# Shaping an antibody interface against an archaeal Trm112 protein

The target is a Trm112 family protein from Archaea, or possibly one domain of it. Its binding site combines a helical stretch near the end of the sequence, the short tail that follows, and neighbouring strands. The binder is an antibody Fv, made of heavy-chain (HC) and light-chain (LC) variable domains.

Target sequence: MRRWLLDILVCPIDKSDLQLRVFDESNDEIMEGVLICSRCKRLYPIIKGIPVLLPDELRDKSVEQEFYNRWKDRLV

Starting binder: VH: QVQLVQSGAEVKKPGASVKVSCKASGYTSTNDIIHWVRQAPGQGLEWMGYILPEYDVTKYNEKFKGKATMTSDTSASTAYMELSSLRSDDTAVYYCARTEFGESRALLYWGQGTTVTVSS VL: DIVMTQSPSTLSASVGDRVTITCKASQSINSRLAWYQQKPGKAPKLLISDASTLQSGVPSRFSGSGSGTEFTLTISSLQPDDFATYFCQQSYSFPLTFGQGTKLEIK

The predicted pose of the binder on its target:
């Protein structure tokens, strides 16, 4: 994900601004990180450079569990 | 208003196990972090670990690995802690506490505590 | 593990007294320190986070200070409701660790 996308991305639930936390970055490309809704505090992971800005019913829990377990020391 | 309600007191024999529940009321579960803290009689507080219930991700204090197993049921908004192979020195009050991702690690919301008594 | 050491272990005081409780960390924790009050048979209550941030609903007679390795909790004018046990906790790194407690008793 490119950092400038943060200027146009919004929470898919309430359209609020998103806060970015970077876990892994390579030359202006955010590969791993999390987007946090400033209002509802919902988390949206960035996995392999792709932000998972999807409704709950479309999210793959097993892929996201692996992501959160990998980064738990940076999340809590 | 965050509320944590724990299961009732337990009396167990050495070698048994116990499962304590912690039910959270009325909040988004995506950011929930449930901590477990024990307090032996007349003693201080010991952090046991946390669980992220939405993702079933855990971290244990090394002291309690193999003793404690933390799980959750997100459909019931309930976290669990199971203590195995109980000994008399496992006698304590067990608290759950809630924090959120991106917040302070200071424990603002506490359950009422569950007394576990292990006696032969 | 970061060891948290409180002093004194027991403190006797009268209503209206100014009391100070000290907490020392075995290494720097910056300002990542919390203070709790606990009464018999009750869960701990968070008073102060981040060394000096007073929680909502906590009386202004409570204050915290310090950074690095040494921290203090001060009660400026002791009230009857303040007789309890007090714990510090470092919120800097896992495992989270607590001081052994300070019992504040009526003289």
């Amino acid at each position: 994900m490119r950092r400038w996308l943060l200027d146009i991305l919004v929470c898919p639930i309430d359209k609020s601004d998103l806060q970015l936390r970077v876990f892994d970055e390579s030359n202006d490309e955010i590969m791993e990180g999390v987007l946090i809704c400033s209002r509802c505090k919902r988390l949206y992971p960035i996995i392999k450079g792709i932000p998972v800005l999807l409704p709950d019913e479309l999210r793959d829990k097993s892929v996201e569990q692996e992501f959160y377990n990998r980064w738990k020391d940076r999340l809590v | 208003q965050v509320q944590l309600v724990q299961s009732g007191a337990e009396v167990k024999k050495p070698g048994a196990s116990v499962k304590v529940s912690c039910k959270a009321s009325g909040y988004t579960s995506t950011n929930d972090i449930i901590h477990w803290v024990r307090q032996a009689p007349g003693q201080g507080l010991e952090w046991m670990g946390y669980i992220l219930p939405e993702y079933d991700v855990t971290k244990y204090n090394e002291k309690f690995k193999g003793k404690a197993t933390m799980t959750s049921d997100t459909s019931a908004s309930t976290a669990y802690m199971e203590l195995s192979s109980l000994r008399s020195d496992d006698t304590a009050v067990y608290y759950c506490a809630r924090t959120e991702f991106g917040e302070s690690r200071a424990l603002l919301y506490w359950g009422q505590g569950t007394t576990v008594t292990v006696s032969s | 593990d970061i060891v948290m050491t409180q002093s004194p272990s027991t403190l006797s005081a009268s209503v209206g007294d100014r009391v100070t409780i000290t907490c020392k960390a075995s290494q720097s924790i910056n300002s990542r320190l919390a203070w709790y009050q606990q009464k018999p048979g009750k869960a701990p209550k968070l008073l102060i986070s981040d060394a000096s941030t007073l929680q909502s609903g906590v009386p202004s007679r409570f204050s915290g200070s310090g950074s690095g390795t040494e921290f203090t909790l001060t009660i400026s004018s002791l009230q009857p409701d303040d007789f309890a046990t007090y714990f510090c906790q470092q919120s800097y790194s896992f495992p989270l660790t607590f001081g052994q407690g300070t019992k504040l008793e009526i003289k």

All structures here are generated by a model, and the effects on binding are predicted from them rather than measured. Numbering runs sequentially along each chain instead of following an antibody scheme. Binder residues carry HC or LC, and unlabelled residues belong to the target. Each variant is compared with its parent, the best design up to that point.

## The heavy chain along the helix and tail

HC Tyr55Ala removes a ring in CDR-H2 that rests against Tyr68, from a residue that also makes a backbone hydrogen bond to Gln65. Swapping in alanine is predicted to leave a weaker binder. No reliable bound arrangement emerges, but a methyl group probably cannot cover the surface that the ring did.

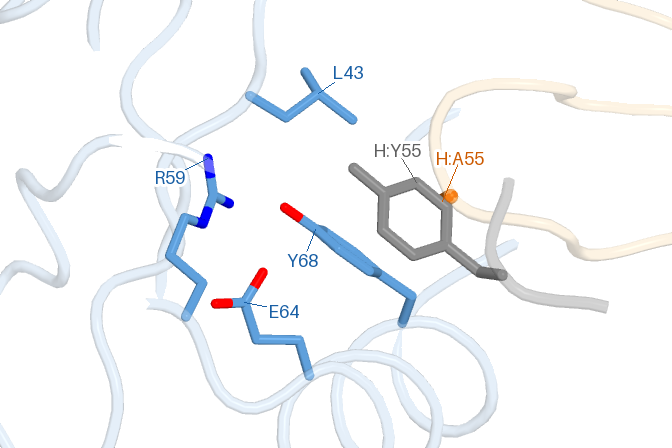
HC Tyr55Ala, with the old side chain in gray, the new one in orange, and target Leu43, Arg59, Glu64 and Tyr68 in blue. Throughout, dashed lines are the polar contacts of just the one model drawn; the text counts only contacts that most of the models share.

HC Leu52Phe enlarges a side chain that touches Val76, the last residue of the target's tail. In this variant, predicted binding is weaker than in the parent. Its contacts are uncertain, though a rigid ring may fit poorly in a space that suits leucine.

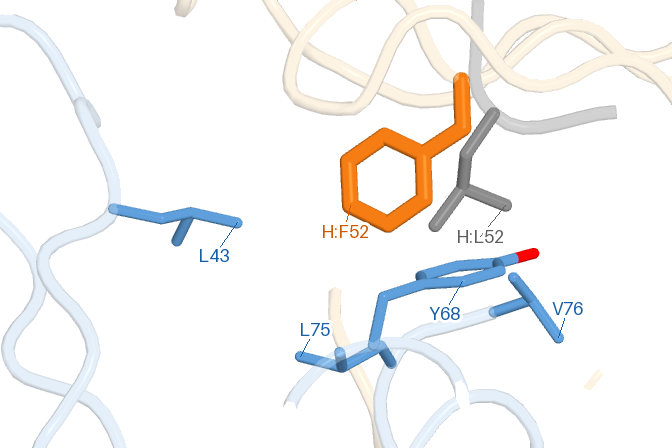
HC Leu52Phe beside target Leu43, Tyr68, Leu75 and Val76.

HC Tyr50Arg replaces another neighbour of Val76 with a long, positively charged side chain. Relative to the parent, it makes a far poorer predicted binder. The model cannot place it with confidence, and a plausible reason is that arginine brings charge to a nonpolar contact while giving up the aromatic ring.

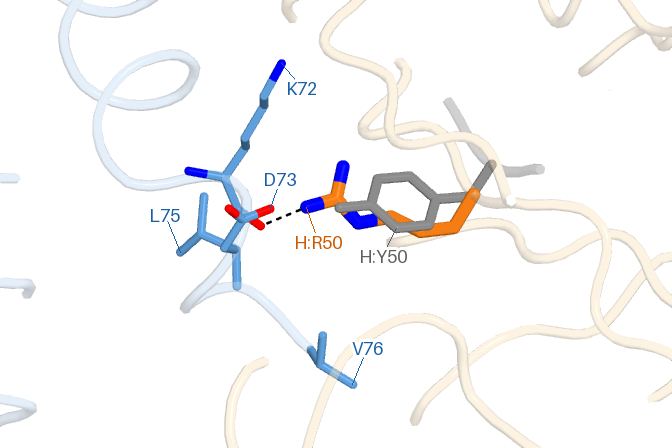
HC Tyr50Arg with target Lys72, Asp73, Leu75 and Val76.

HC Ile33Tyr, in CDR-H1, also changes a residue lying against Val76. Swapping in tyrosine is expected to leave the binder about as good, so the parent stays. The ring reaches both Leu75 and Val76, HC Tyr50 gains a hydrogen bond to the Lys72 backbone, and LC Phe94 meets Asp73. Added contacts alone evidently do not guarantee a better design.

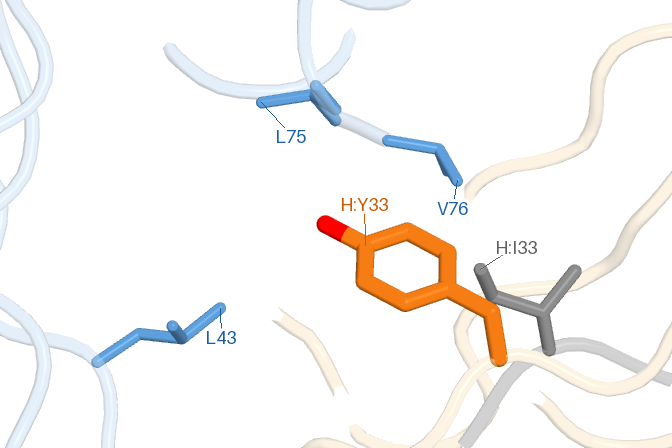
HC Ile33Tyr near target Leu43, Leu75 and Val76.

HC Leu52Ile moves the branch point of a side chain touching Val76. Modelled binding is about as strong as in the parent, and the swap is set aside. Isoleucine keeps the contact, while HC Tyr50 meets Lys72, LC Phe94 meets Asp73, and the backbones of HC Gly102 and Leu75 form a hydrogen bond. The position seems to accept a similar aliphatic volume more readily than a ring.

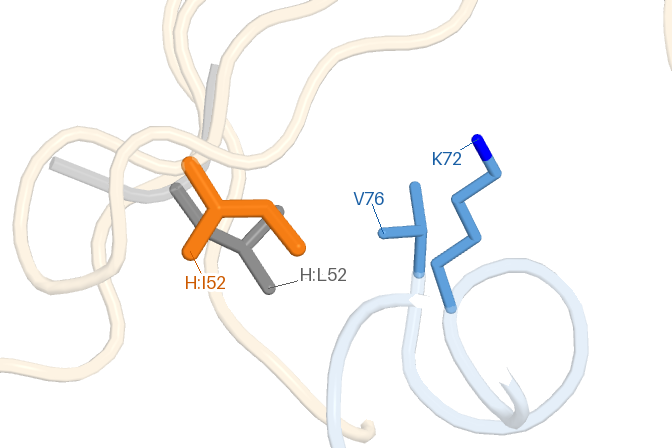
HC Leu52Ile with target Lys72 and Val76.

HC Asp56Leu removes a negative charge from a residue that only grazes Gln65. The result is a roughly equivalent predicted binder, so the parent is retained. Leucine makes just as little contact with Gln65, although LC Phe94 again reaches Asp73. This position probably lies too near the rim for the change in chemistry to matter.

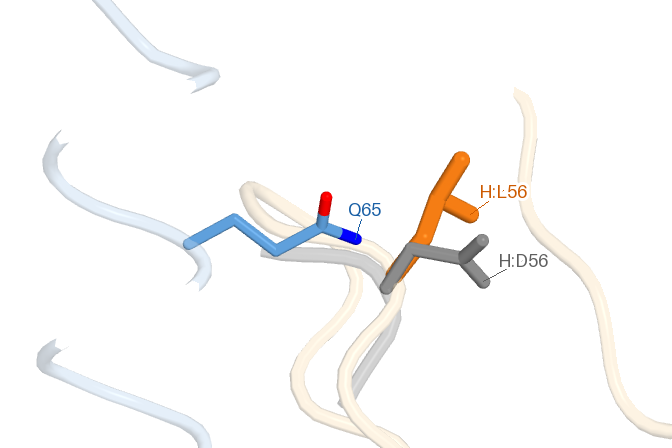
HC Asp56Leu next to target Gln65.

## CDR-L3 and CDR-H2 around the target's far end

LC Phe94Leu trades an aromatic ring in CDR-L3, resting on Val76, for a smaller branched side chain. Swapping in leucine is predicted to give a much stronger binder, and this variant becomes the parent.

The leucine touches both Asp73 and Val76. Elsewhere, HC Ile33 reaches Leu75, HC His35 reaches Val76, and HC Tyr50 hydrogen-bonds to the Lys72 backbone, while HC Val57 and HC Thr58 lose their contacts with Lys72. The smaller side chain may let the tail settle better between the two chains. The new hydrogen bond is unlikely to explain the gain by itself, since it also appears with HC Ile33Tyr.

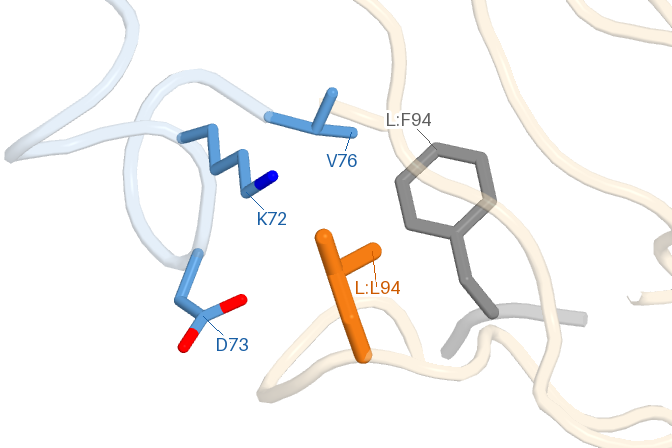
LC Phe94Leu beside target Lys72, Asp73 and Val76.

HC Leu52Phe now returns in the new parent, where HC Leu52 lies against Tyr68. In this variant, computed binding is much weaker than in the parent. Again there is no dependable structure, but the two results together suggest that this space does not suit phenylalanine's bulk or shape.

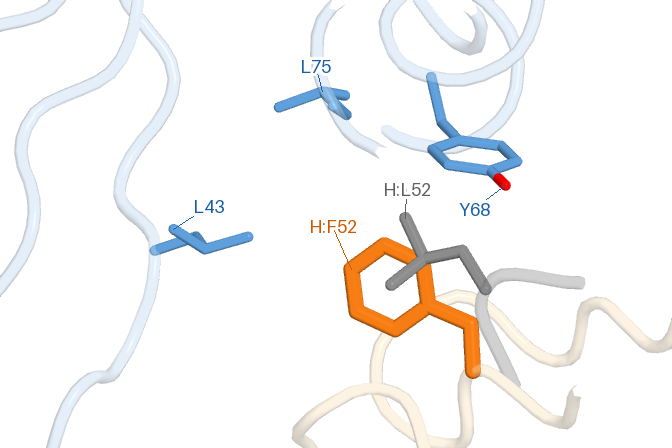
HC Leu52Phe among target Leu43, Tyr68 and Leu75.

HC Glu54Tyr replaces an acidic residue that forms a salt bridge with Lys61. Relative to the parent, it makes a poorer predicted binder. Tyrosine leans on Lys61 and makes a backbone hydrogen bond to it, which apparently does not repay the lost charge pairing. Other losses may contribute: HC His35 and LC Leu96 leave Val76, and HC Tyr55 loses a hydrogen bond to Arg59.

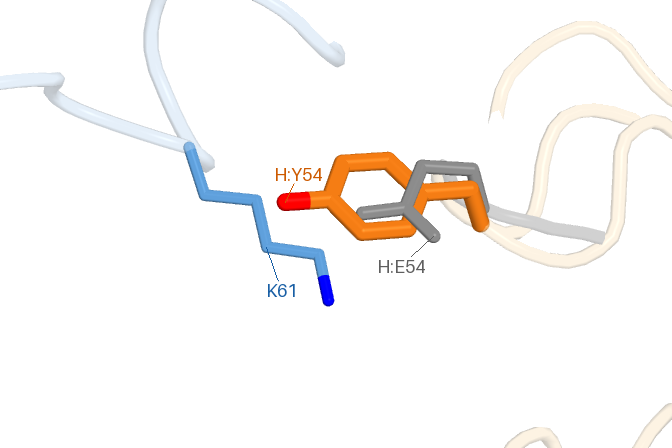
HC Glu54Tyr with target Lys61.

HC Tyr55Leu alters a residue that, in this parent, lies along Lys61, Glu64, Gln65 and Tyr68. It also hydrogen-bonds to Arg59 and Glu64 and keeps its backbone bond to Gln65. Swapping in leucine is expected to leave a much weaker binder. The complex cannot be modelled confidently, but the alanine and leucine results suggest that tyrosine's broad ring, its hydroxyl, or both are needed.

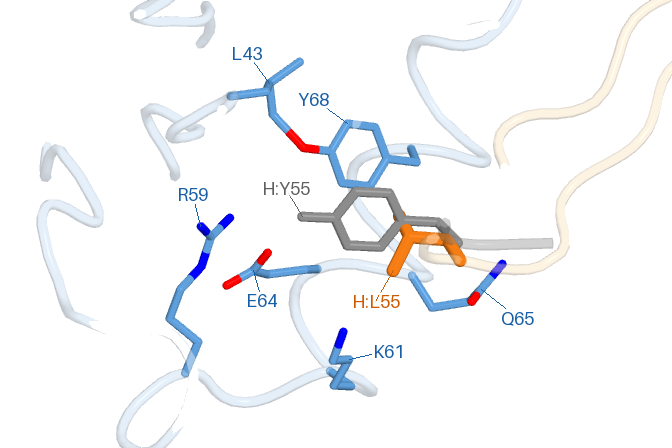
HC Tyr55Leu with target Leu43, Arg59, Lys61, Glu64, Gln65 and Tyr68.

LC Leu94Arg puts a positive charge where leucine touches Asp73 and Val76. Predicted binding in this variant is far weaker than in the parent, and its placement is uncertain. Arginine could in principle pair with Asp73, but its length and charge probably suit Val76 badly. Together with the phenylalanine result, this points to a compact nonpolar side chain.

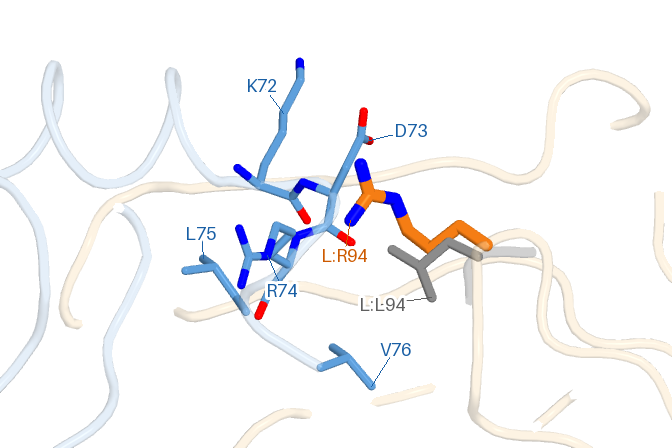
LC Leu94Arg laid onto the parent's pose, with target Lys72, Asp73, Arg74, Leu75 and Val76.

LC Leu96Tyr enlarges another CDR-L3 residue in contact with Val76. The swap makes a far poorer binder in the prediction. Without a trustworthy structure the cause is open, although the ring may crowd the target's tail.

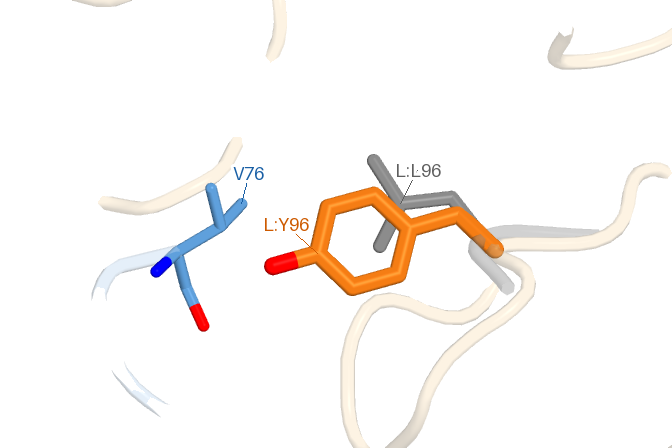
LC Leu96Tyr laid onto the parent's pose, near target Val76.

HC Tyr50Asn shortens a residue that now hydrogen-bonds to the Lys72 backbone and sits against Lys72, Leu75 and Val76. Swapping in asparagine is predicted to leave a much weaker binder, with no well-defined binding arrangement. Asparagine can form hydrogen bonds, but it probably lacks the reach and nonpolar surface of the ring.

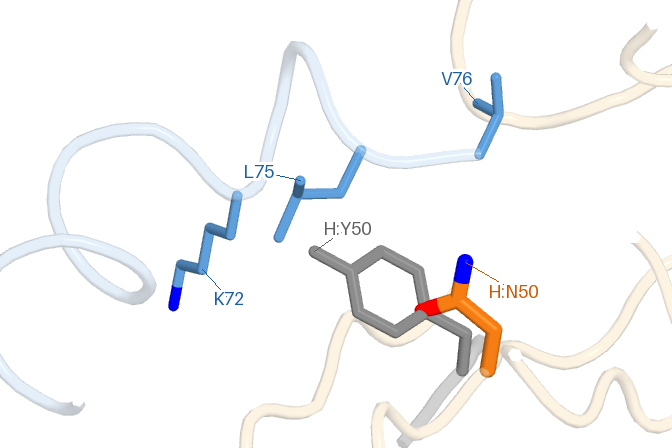
HC Tyr50Asn beside target Lys72, Leu75 and Val76.

## The edge of the site and the neighbours of the tail

LC Tyr92Asn changes a CDR-L3 residue that has no consistent contact with the target. In this variant, predicted binding is stronger than in the parent, so the swap is carried forward with LC Phe94Leu. Asparagine makes no lasting contact either, so the contacts do not explain the gain.

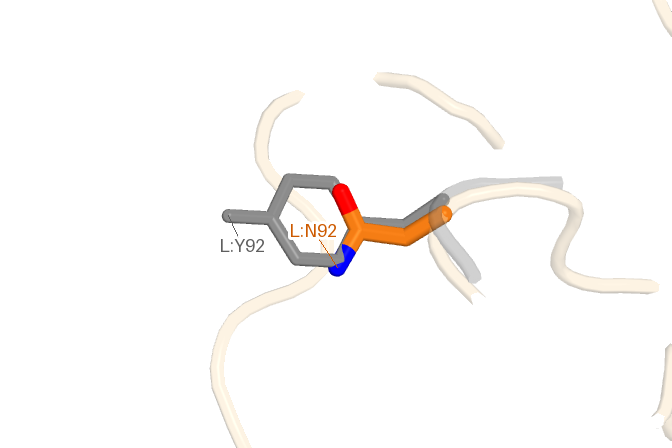
LC Tyr92Asn, with no target residue close enough to be drawn.

HC Thr99Tyr places a large ring in CDR-H3, where threonine makes no regular contact with the target. Relative to the parent, it makes a better predicted binder, and it joins the retained swaps.

The tyrosine reaches Val76, while HC Ile33 leaves Leu75 and Val76 and HC His35 leaves Val76. Farther off, HC Thr30 hydrogen-bonds to Arg42, HC Asn31 hydrogen-bonds to the Leu43 backbone, and HC Val57 regains Lys72. The ring may take over support of the tail and shift CDR-H1 toward the target's strand.

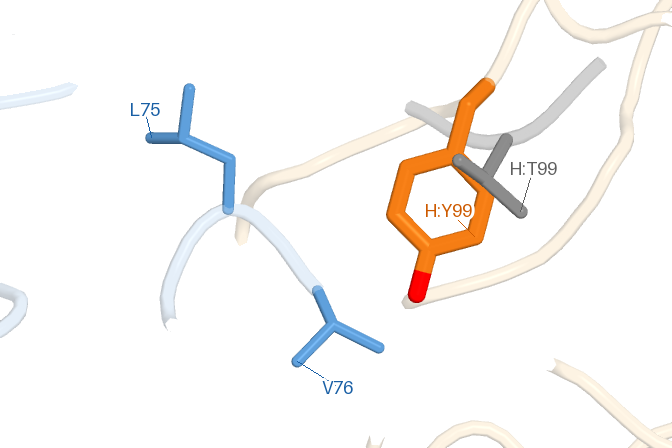
HC Thr99Tyr with target Leu75 and Val76.

HC Tyr50Lys replaces the ring that, in this parent, touches Leu75 and hydrogen-bonds to the Lys72 backbone. Swapping in lysine is expected to leave a far weaker binder, and the parent stays. No convincing complex emerges. Like arginine and asparagine, lysine probably cannot supply a flat nonpolar face together with a well-placed hydrogen bond.

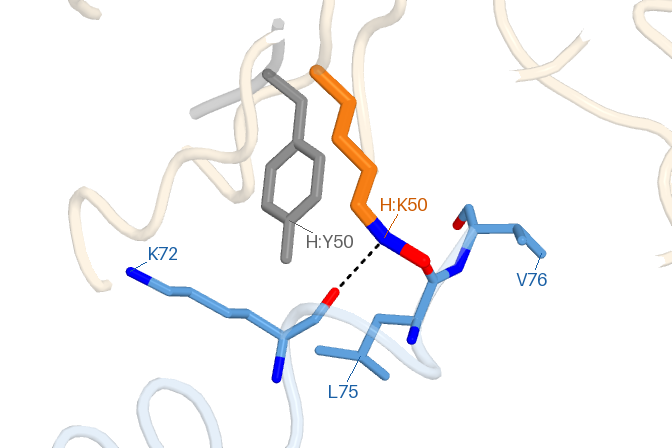
HC Tyr50Lys near target Lys72, Leu75 and Val76.

## The interface as a whole

The best design carries LC Phe94Leu, LC Tyr92Asn and HC Thr99Tyr, and is predicted to bind far better than the starting antibody. Its interface is modelled with confidence.

Final binder: VH: QVQLVQSGAEVKKPGASVKVSCKASGYTSTNDIIHWVRQAPGQGLEWMGYILPEYDVTKYNEKFKGKATMTSDTSASTAYMELSSLRSDDTAVYYCARYEFGESRALLYWGQGTTVTVSS VL: DIVMTQSPSTLSASVGDRVTITCKASQSINSRLAWYQQKPGKAPKLLISDASTLQSGVPSRFSGSGSGTEFTLTISSLQPDDFATYFCQQSNSLPLTFGQGTKLEIK

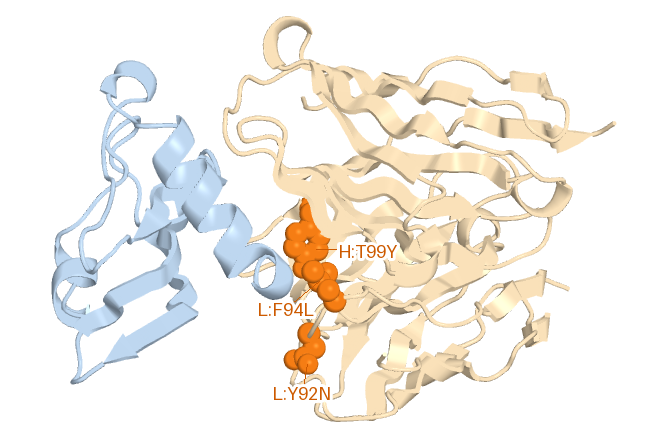
The final complex, with the target in pale blue, the binder in pale orange, and side chains that differ from the start as orange spheres.

The predictions favor a binder that fits closely around the nonpolar tail, Leu75 and Val76, with tyrosines at HC 50 and HC 99 and leucines at LC 94 and LC 96. Along the helix, they favor tyrosine at HC 55, an acidic side chain at HC 54 facing Lys61, and leucine or isoleucine at HC 52. Asparagine is preferred to tyrosine at LC 92, for reasons that remain unclear.

The final model also pairs HC Lys59 with Asp73 and sets HC Phe101 against Arg21, Phe23, Val34, Ile36 and the tail, although no swap tests either position. The changes to avoid, on these predictions, are replacing the tyrosines at HC 50 or HC 55, giving up the Lys61 salt bridge, adding a positive charge at LC 94, and placing aromatic rings at HC 52, LC 94 or LC 96.